Engineer: A tryptophan on one of the target's helices meets all three CDR loops of our starting nanobody. The target is a putative N-acetyltransferase from Saccharomycetales.

Target sequence: MSIRKLTVEDFEPAVKCITACFESDQVDRYLSHCDGRTEAEARKLDEEIFGYIIYAHLMNGLVITIGDFEGIACWMPPGKNMDDWWTILRSGMWRLNFKFGAEGRARYFNEFLPLLNETKARVLGPERDQNSWYLVYLGTLPTARGKGYSRKLVEYVTAMADADFLYCYLESSAFENRAIYERFGFTYKDTIHLKREKEPIPLEIMVREPNPIIPERAQRKPVKADSPKLQVQHVEDMEEQPAMAPAAKI

Starting nanobody: QVQLVESGGGLVQAGGSLRLSCAASGFTFDDYSMNWFRRAPGKEREFVAAIRWNGGTTFYTDSVQGRFTISRDHAKNTVSLQMNSLRPEDTAVYYCAALKSSGGYWKFYWGQGTRVTVSA

Backbone model:
């Protein structure tokens, strides 16, 4: 399967793919499951938010698919962002001012956006903050397991980052994905939290330096019941687990 | 504190012209892109025109391209929308909006709107 770059003509299938990949994502639920919304209302809002973010990446970023929407990634290139003034207008993100209630606006505008932006600037520093590849979404459908799609979607960009001596950055909403990103050369840097719920929701911050030295296999010492699985699990096997992408930066 | 106050709306015959104005206060006007949106009866709010914070770039929705002109006056902290060759479908409440985005953060401020009615 080869990687295909998406255009605005691919908007609808791209949104459908991302929505399916992120159905149970904690961060997306945190933003949508407040203000007294029913589950149906919250799921509709999730899909609308994904639509705004996907469109912004189709305008200014890099959206790639593999297996004809069996896997998808949204990357923001160096020097680009999804939240310049025209992109906010054209993508429809401005509608969030009216779609959120008071709690949603507090979570998104007063907590989430500032926290992610301040963290990225702190972890990368001012120069790399503006001059790095940012992995915003990464997902594969459960039915696409065993095909190495997440690896191909990530390495498509990390190959370019290595050639240009650029860093890559992500925030992961799923604890189980840390080991997968480490096999792609990312290093854990910090955990941050969204705190307007009773249980804080963690986001793991990871950074990839250009041309990293990557261990060929897992180096941990597993418990006995885990050993055969971990020893025979290649990067591809770990990539085939349901992929949970980093929280969106909008 | 932050205020956007639209004026210049009214009733006009098709083919006529109106000039909307929006006075801004309570924020650093020069840091913001300025925008006009509209809401026609029974419809959702839609984008009409935008002008960049430095005045150098403008955008228009297709249906108003060539008929409407957005401009800004940094000395008076105002944004204007010159609307020419008006059509009945331009009938709407027109909203002034200010947008600042930097460092991944963005926020809109919205005016209360001014009503424009274009009679056939």
């Amino acid at each position: 399967m080869s990687i295909r770059k998406l255009t605005v003509e691919d908007f609808e299938p791209a949104v459908k793919c991302i929505t399916a990949c992120f159905e149970s994502d904690q961060v997306d639920r945190y933003l949508s499951h407040c203000d007294g919304r029913t589950e149906a209302e919250a799921r509709k809002l999730d899909e609308e938010i994904f639509g705004y973010i996907i469109y912004a990446h189709l305008m200014n970023g890099l959206v790639i698919t593999i297996g004809d929407f069996e896997g998808i990634a949204c990357w923001m290139p160096p020097g680009k962002n999804m939240d310049d003034w025209w992109t906010i207008l054209r993508s429809g993100m401005w509608r969030l001012n009216f779609k959120f209630g008071a709690e949603g606006r507090a979570r998104y505008f007063n907590e989430f956006l500032p926290l992610l932006n301040e963290t990225k600037a702190r972890v990368l520093g001012p120069e790399r903050d503006q001059n790095s590849w940012y992995l915003v979404y990464l997902g594969t459908l459960p039915t696409a397991r065993g095909k190495g799609y997440s690896r191909k979607l990530v390495e498509y960009v990390t190959a370019m980052a290595d050639a240009d001596f650029l860093y890559c950055y992500l925030e992961s909403s799923a604890f189980e994905n840390r080991a997968i990103y480490e096999r792609f050369g990312f290093t854990y840097k910090d955990t941050i939290h969204l705190k307007r719920e009773k249980e804080p929701i963690p986001l793991e911050i990871m950074v990839r330096e250009p041309n990293p030295i990557i261990p060929e296999r897992a180096q941990r010492k597993p418990v006995k019941a885990d050993s055969p699985k971990l020893q025979v699990q290649h990067v591809e096997d770990m990539e085939e687990q349901p992929a949970m992408a980093p929280a969106a930066k909008i | 504190q932050v205020q956007l106050v639209e004026s210049g709306g009214g009733l006009v015959q098709a083919g006529g012209s109106l000039r909307l104005s929006c006075a801004a206060s309570g924020f650093t006007f020069d840091d913001y892109s300025m925008n006009w949106f509209r809401r026609a009866p029974g419809k959702e709010r839609e984008f009409v025109a935008a002008i960049r914070w430095n005045g150098g770039t403008t955008f228009y929705t297709d249906s108003v391209q060539g008929r409407f002109t957005i401009s800004r006056d940094h000395a008076k902290n105002t944004v204007s929308l010159q609307m020419n060759s008006l059509r009945p479908e331009d009938t709407a409440v027109y909203y002034c909006a200010a947008l600042k985005s930097s460092g991944g953060y963005w926020k809109f401020y919205w005016g209360q709107g001014t009503r424009v009615t274009v009679s056939a």

Analyst: That is target W85, numbering each chain sequentially rather than by an antibody scheme. It belongs to a hydrophobic patch with target W86, I88, L89, W94 and F109. All structures and outcomes here are computed, not measured.

Engineer: The first trial is S33->N + F59->S + Y105->D, one change per CDR. S33 touches target W85, F59 covers target W85 and W86, and Y105 rests on target P114. What happens?

Analyst: Predicted binding is far weaker, with no reliable pose, so the start remains the parent sequence. Trading two rings for polar groups probably costs hydrophobic contact, though no single change can be blamed.

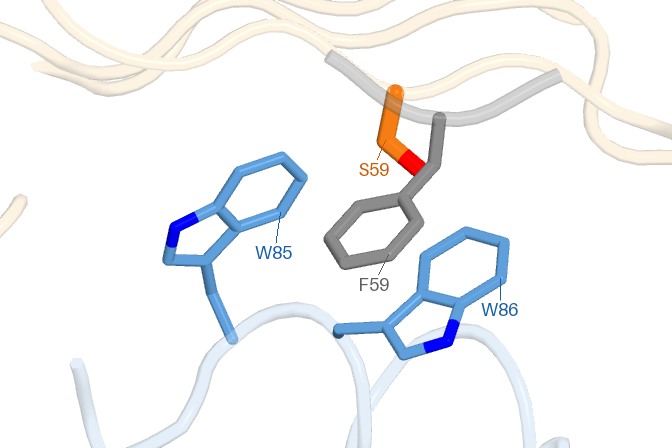
Binder F59->S beside target W85 and W86, with the old side chain gray, the new one orange and target residues blue. The close-ups each come from a single predicted structure, whose polar contacts are dashed; only those that persist from model to model count as bonds in the text.

Engineer: What about A50->W + G103->L + G104->Y? A50 in CDR2 touches target W85. In CDR3, G103 grazes target N117, and G104 hydrogen-bonds to it through the backbone.

Analyst: Predicted binding is stronger, and all three enter the parent sequence. In a shifted pose, binder W50 and F47 lie against target W85, and binder N35 hydrogen-bonds to it, while S33 and R52 let go. Y104 keeps the backbone bond and leans on target N117, E118 and A121; L103 makes little contact. Enclosing W85 differently may help.

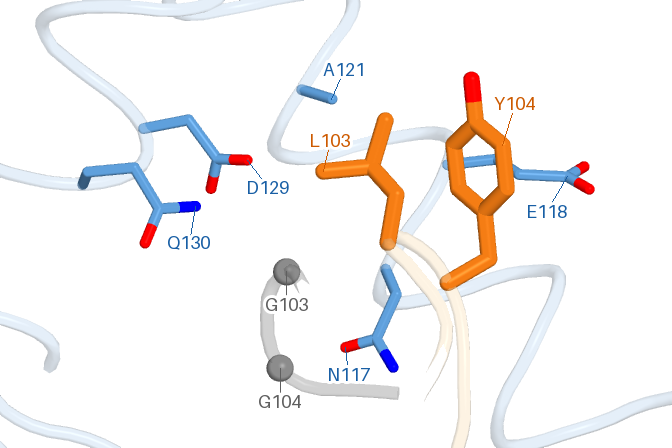
Binder G103->L + G104->Y near target N117, E118 and A121, with the old binder laid onto the new pose.

Engineer: And W50->A alone, removing the ring that meets target W85?

Analyst: That gives weaker predicted binding, so W50 stays. Alanine still touches W85, but binder N35 and F47 lose it as S33 and R52 return. Tryptophan therefore contributes here, perhaps by favoring that arrangement of its neighbors.

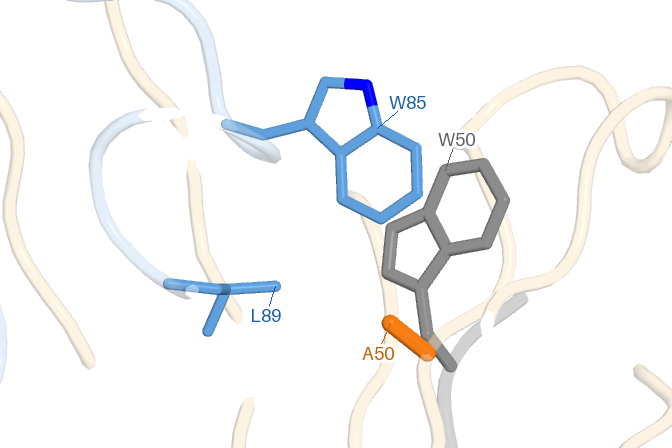
Binder W50->A beside target W85 and L89.

Engineer: How does W50->I do at the same contact with target W85?

Analyst: Predicted binding is weaker than the parent's. Isoleucine reaches W85, but binder N35 and F47 again lose it, and L99 leaves target I88. In this background, isoleucine seems unable to maintain the pose.

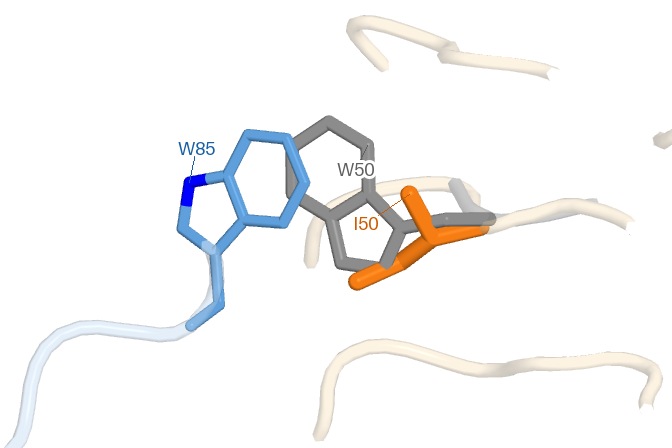
Binder W50->I beside target W85.

Engineer: Next is Y104->G + Y105->G. Y104 contacts target N117, E118 and A121, and Y105 lies on target L113 and P114.

Analyst: The pair makes predicted binding stronger and joins the parent sequence. The pose shifts, and both glycines only skim the helix around target N117. The contacts don't explain the gain, though glycine may let the loop bend more comfortably.

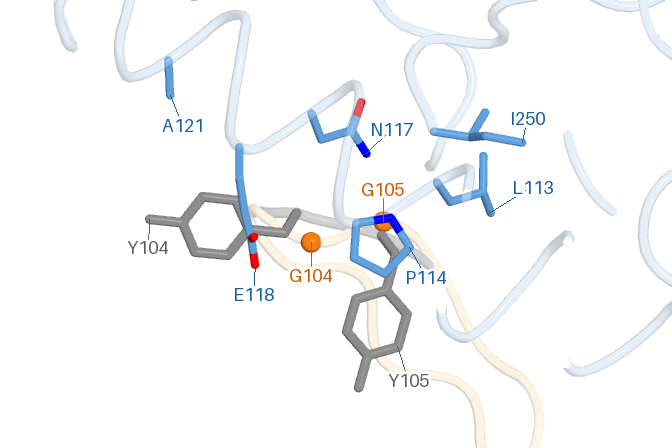
Binder Y104->G + Y105->G near target L113, P114, N117, E118 and A121.

Engineer: What of W106->L + F108->I in CDR3? W106 sits among target D83, I88, M93, W94, F109 and L113, and F108 meets target W94.

Analyst: Predicted binding is much weaker, and no dependable pose emerges. The smaller aliphatic groups probably cannot replace the broad ring surfaces, but their effects aren't separated. Both rings stay.

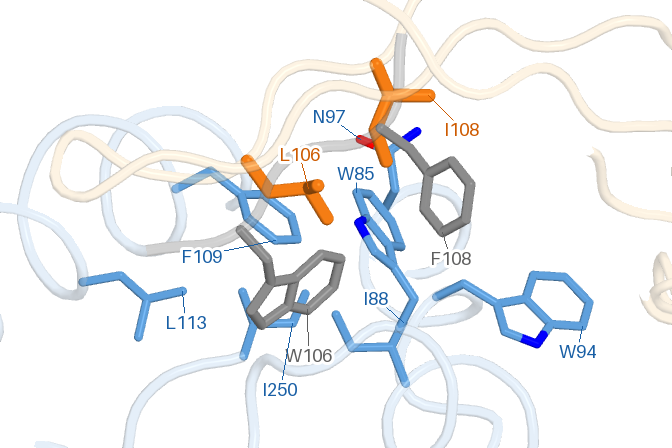
Binder W106->L + F108->I among target I88, W94, F109 and L113.

Engineer: Consider W50->A + N54->D + G105->Y. W50 rests on target W85, N54 in CDR2 has no consistent partner, and G105 brushes target N117.

Analyst: The parent stands, because predicted binding is weaker. Y105 reaches target L113, D54 finds no steady contact, and binder N35 and F47 release target W85. That echoes W50->A alone, making it a plausible cause.

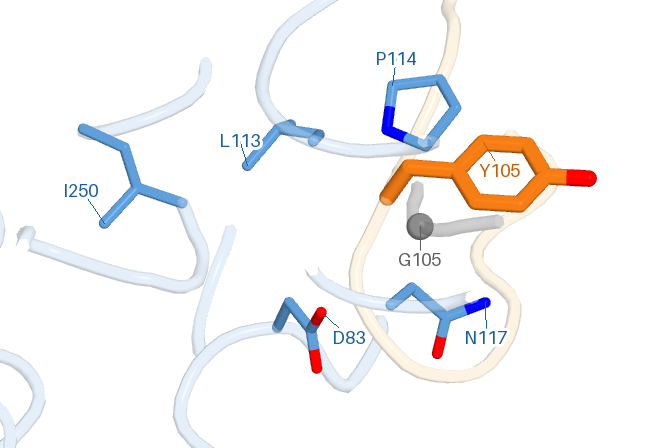
Binder G105->Y near target L113, P114 and N117.

Engineer: L99 in CDR3 lies against target W85 and I88. What does L99->P do?

Analyst: It leaves predicted binding far weaker, without a trustworthy pose, and is dropped. Proline restricts the backbone and lacks an amide hydrogen, so it may distort the base of the loop.

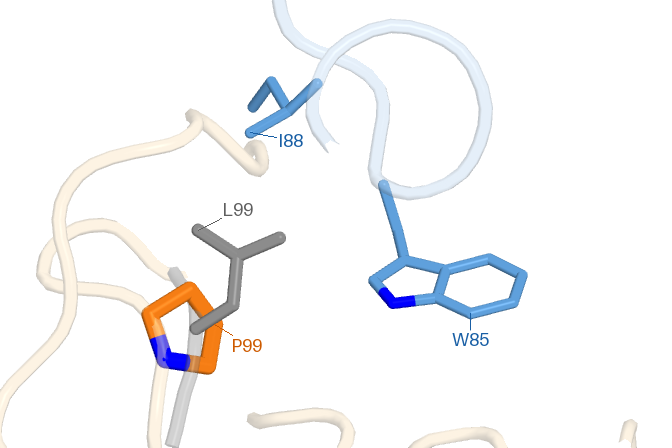
Binder L99->P beside target W85 and I88, with the variant laid onto the earlier design's pose.

Engineer: And W50->L, replacing the ring against target W85 with leucine?

Analyst: Predicted binding is much weaker, so W50 remains. Leucine touches W85, but the pose moves: binder N35 and F47 lose W85, and S101 stops resting against target D83. Hydrophobicity alone seems insufficient, though why the penalty is so large is unclear.

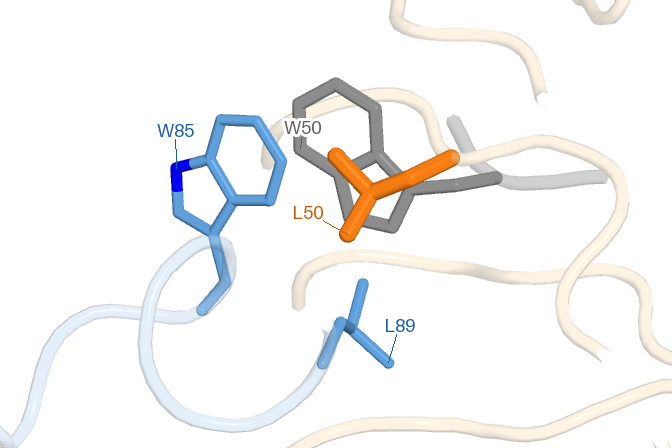
Binder W50->L beside target W85 and L89.

Engineer: K107 in CDR3 hydrogen-bonds to target N110. How does K107->R fare?

Analyst: Predicted binding is stronger, and R107 enters the parent sequence. It keeps that bond and adds contact with target F109, although binder S101 loses target D83 as the pose shifts. Arginine's flat guanidinium group probably suits a spot offering both a polar partner and an aromatic ring.

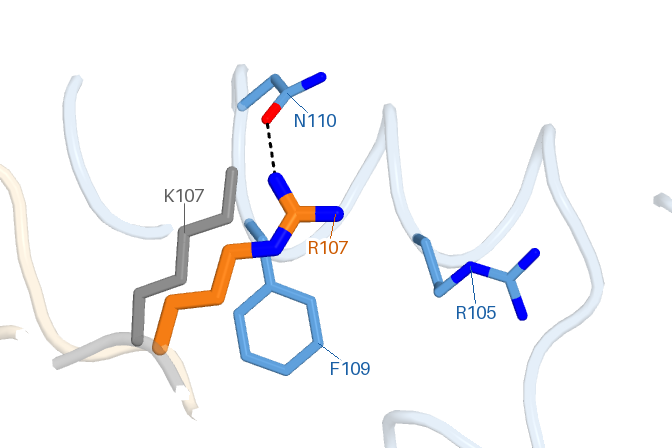
Binder K107->R beside target F109 and N110.

Engineer: Take W50->A + L99->M + W106->F. W50 and L99 share target W85, L99 also meets target I88, and W106 spans target I88, M93, W94, F109 and L113.

Analyst: Together they make predicted binding far weaker, and none is kept. A50 and M99 retain their partners, but F106 reaches only target I88 and F109, and binder R107 loses target F109 and N110. The smaller ring may underfill its pocket, compounding the loss of W50.

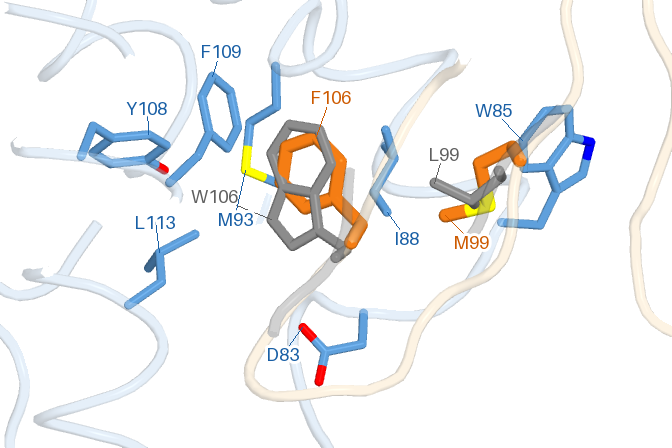
Binder L99->M + W106->F among target W85, I88, M93, F109 and L113.

Engineer: What about L99->F, where leucine meets target W85 and I88?

Analyst: Predicted binding comes out stronger, so the parent sequence takes F99. It keeps both contacts and adds target D84, while binder S101 regains its hydrogen bond to the backbone of target D83. The ring likely covers this hydrophobic edge more fully.

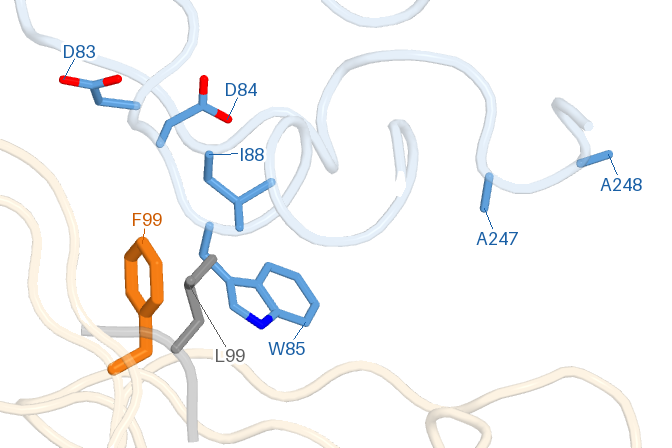
Binder L99->F beside target D83, D84, W85 and I88.

Engineer: F59 in CDR2 covers target W85 and W86. What follows from F59->T?

Analyst: Predicted binding is about the same, and the parent keeps F59. Threonine touches W85 but not W86, suggesting that the W86 contact is dispensable here.

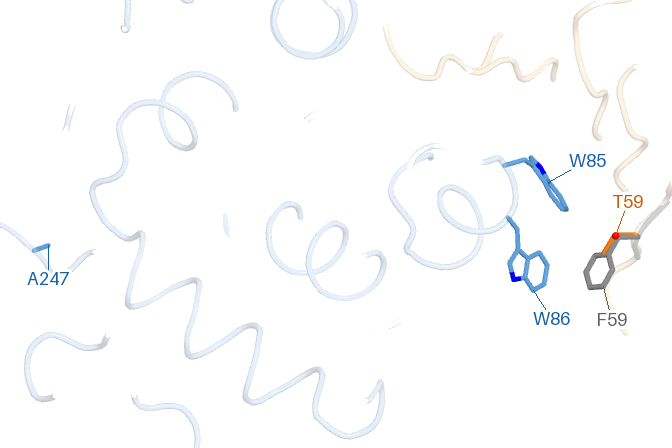
Binder F59->T beside target W85 and W86.

Engineer: And W106->T? The tryptophan contacts target D83, I88, M93, W94, F109 and L113.

Analyst: Predicted binding becomes far weaker, so W106 stays. Threonine loses all those partners and merely grazes target E239 and Q241 in a shifted pose. This single change supports the idea that the pocket needs a large hydrophobic ring.

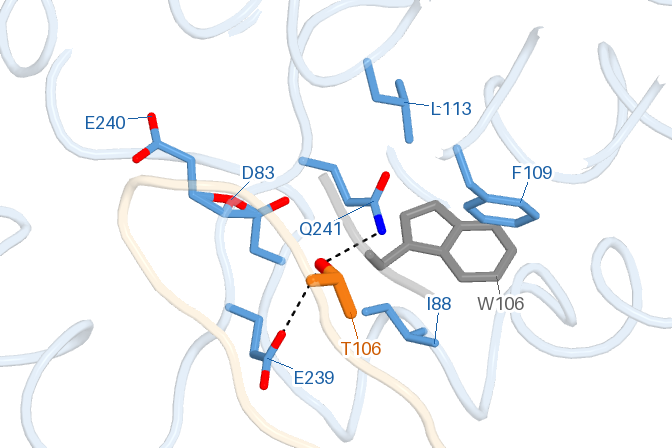
Binder W106->T with target I88, F109, L113, E239 and Q241.

Engineer: Next comes W50->A + L103->G + F108->M. W50 meets target W85, L103 skims target N117 and E118, and F108 lies on target I88 and W94.

Analyst: Weaker predicted binding leaves the parent unchanged. G103 gains a backbone hydrogen bond to N117, but M108 keeps only W94, and binder F47 loses W85. Reduced aromatic contact may outweigh the new bond, though the individual shares are unknown.

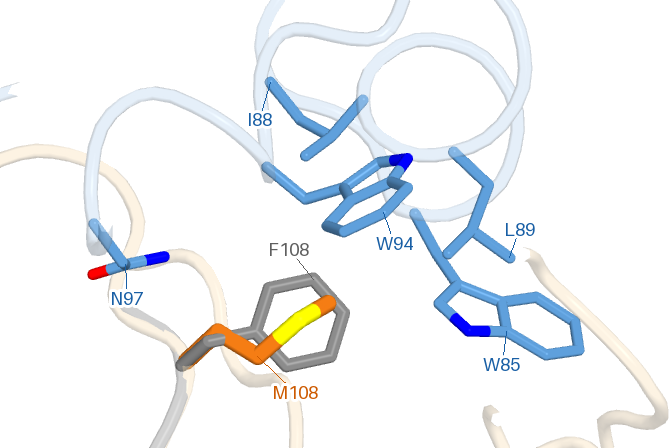
Binder F108->M near target I88, L89 and W94.

Engineer: What does L103->R do, given leucine's light contact with target N117 and E118?

Analyst: Predicted binding is essentially unchanged, and L103 stays. Arginine only brushes target N117, A121 and H234, while binder R107 gains a hydrogen bond to the backbone of target F109. Position 103 seems too peripheral to matter much.

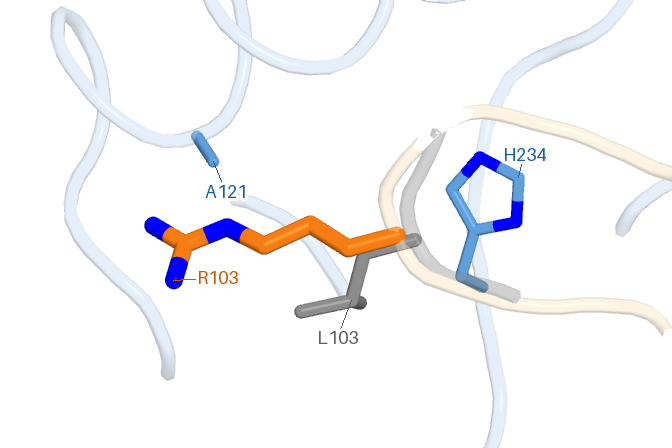
Binder L103->R near target A121 and H234.

Engineer: And W50->I in the present parent sequence, where W50 still meets target W85?

Analyst: Predicted binding is about level, and W50 is retained. Isoleucine touches W85, binder N35 and F47 keep their hold this time, and binder F108 and W110 gain contacts with target N97. Perhaps the altered CDR3 now steadies the pose, making tryptophan less necessary.

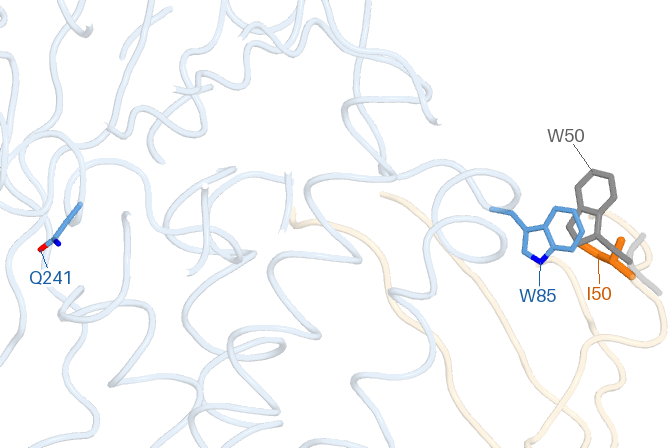
Binder W50->I with target W85 and Q241.

Engineer: Which design is best overall?

Analyst: The one carrying A50->W + L99->F + G103->L + Y105->G + K107->R, with position 104 back at glycine. Its predicted binding is far stronger than the start's, and its interface is modelled with confidence.

Final nanobody: QVQLVESGGGLVQAGGSLRLSCAASGFTFDDYSMNWFRRAPGKEREFVAWIRWNGGTTFYTDSVQGRFTISRDHAKNTVSLQMNSLRPEDTAVYYCAAFKSSLGGWRFYWGQGTRVTVSA

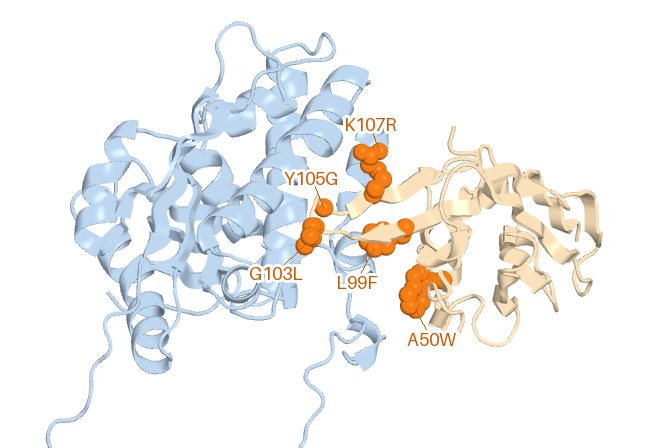
The whole final complex, with the target pale blue, the binder pale orange and side chains that differ from the start as orange spheres.

Engineer: So what does this target want from a binder?

Analyst: The predictions favor aromatic side chains against its hydrophobic helices. Binder W106 fills the pocket around target I88, M93, W94 and F109, while binder F99 and W50 flank target W85. Isoleucine can stand in at 50, but in only one of the backgrounds tried. Arginine at binder 107 suits target F109 and N110, glycines at 104 and 105 do better than paired tyrosines, and 59 and 103 show some tolerance.

Binder F108 and framework F37, R45, F47 and W110 cover the patch around target L89, W94 and F98, and binder E44 forms a salt bridge with target R95, though none is tested alone. For stronger predicted binding, avoid shrinking binder W106, placing proline at 99, using alanine or leucine at 50, or swapping several contact residues for polar ones at once.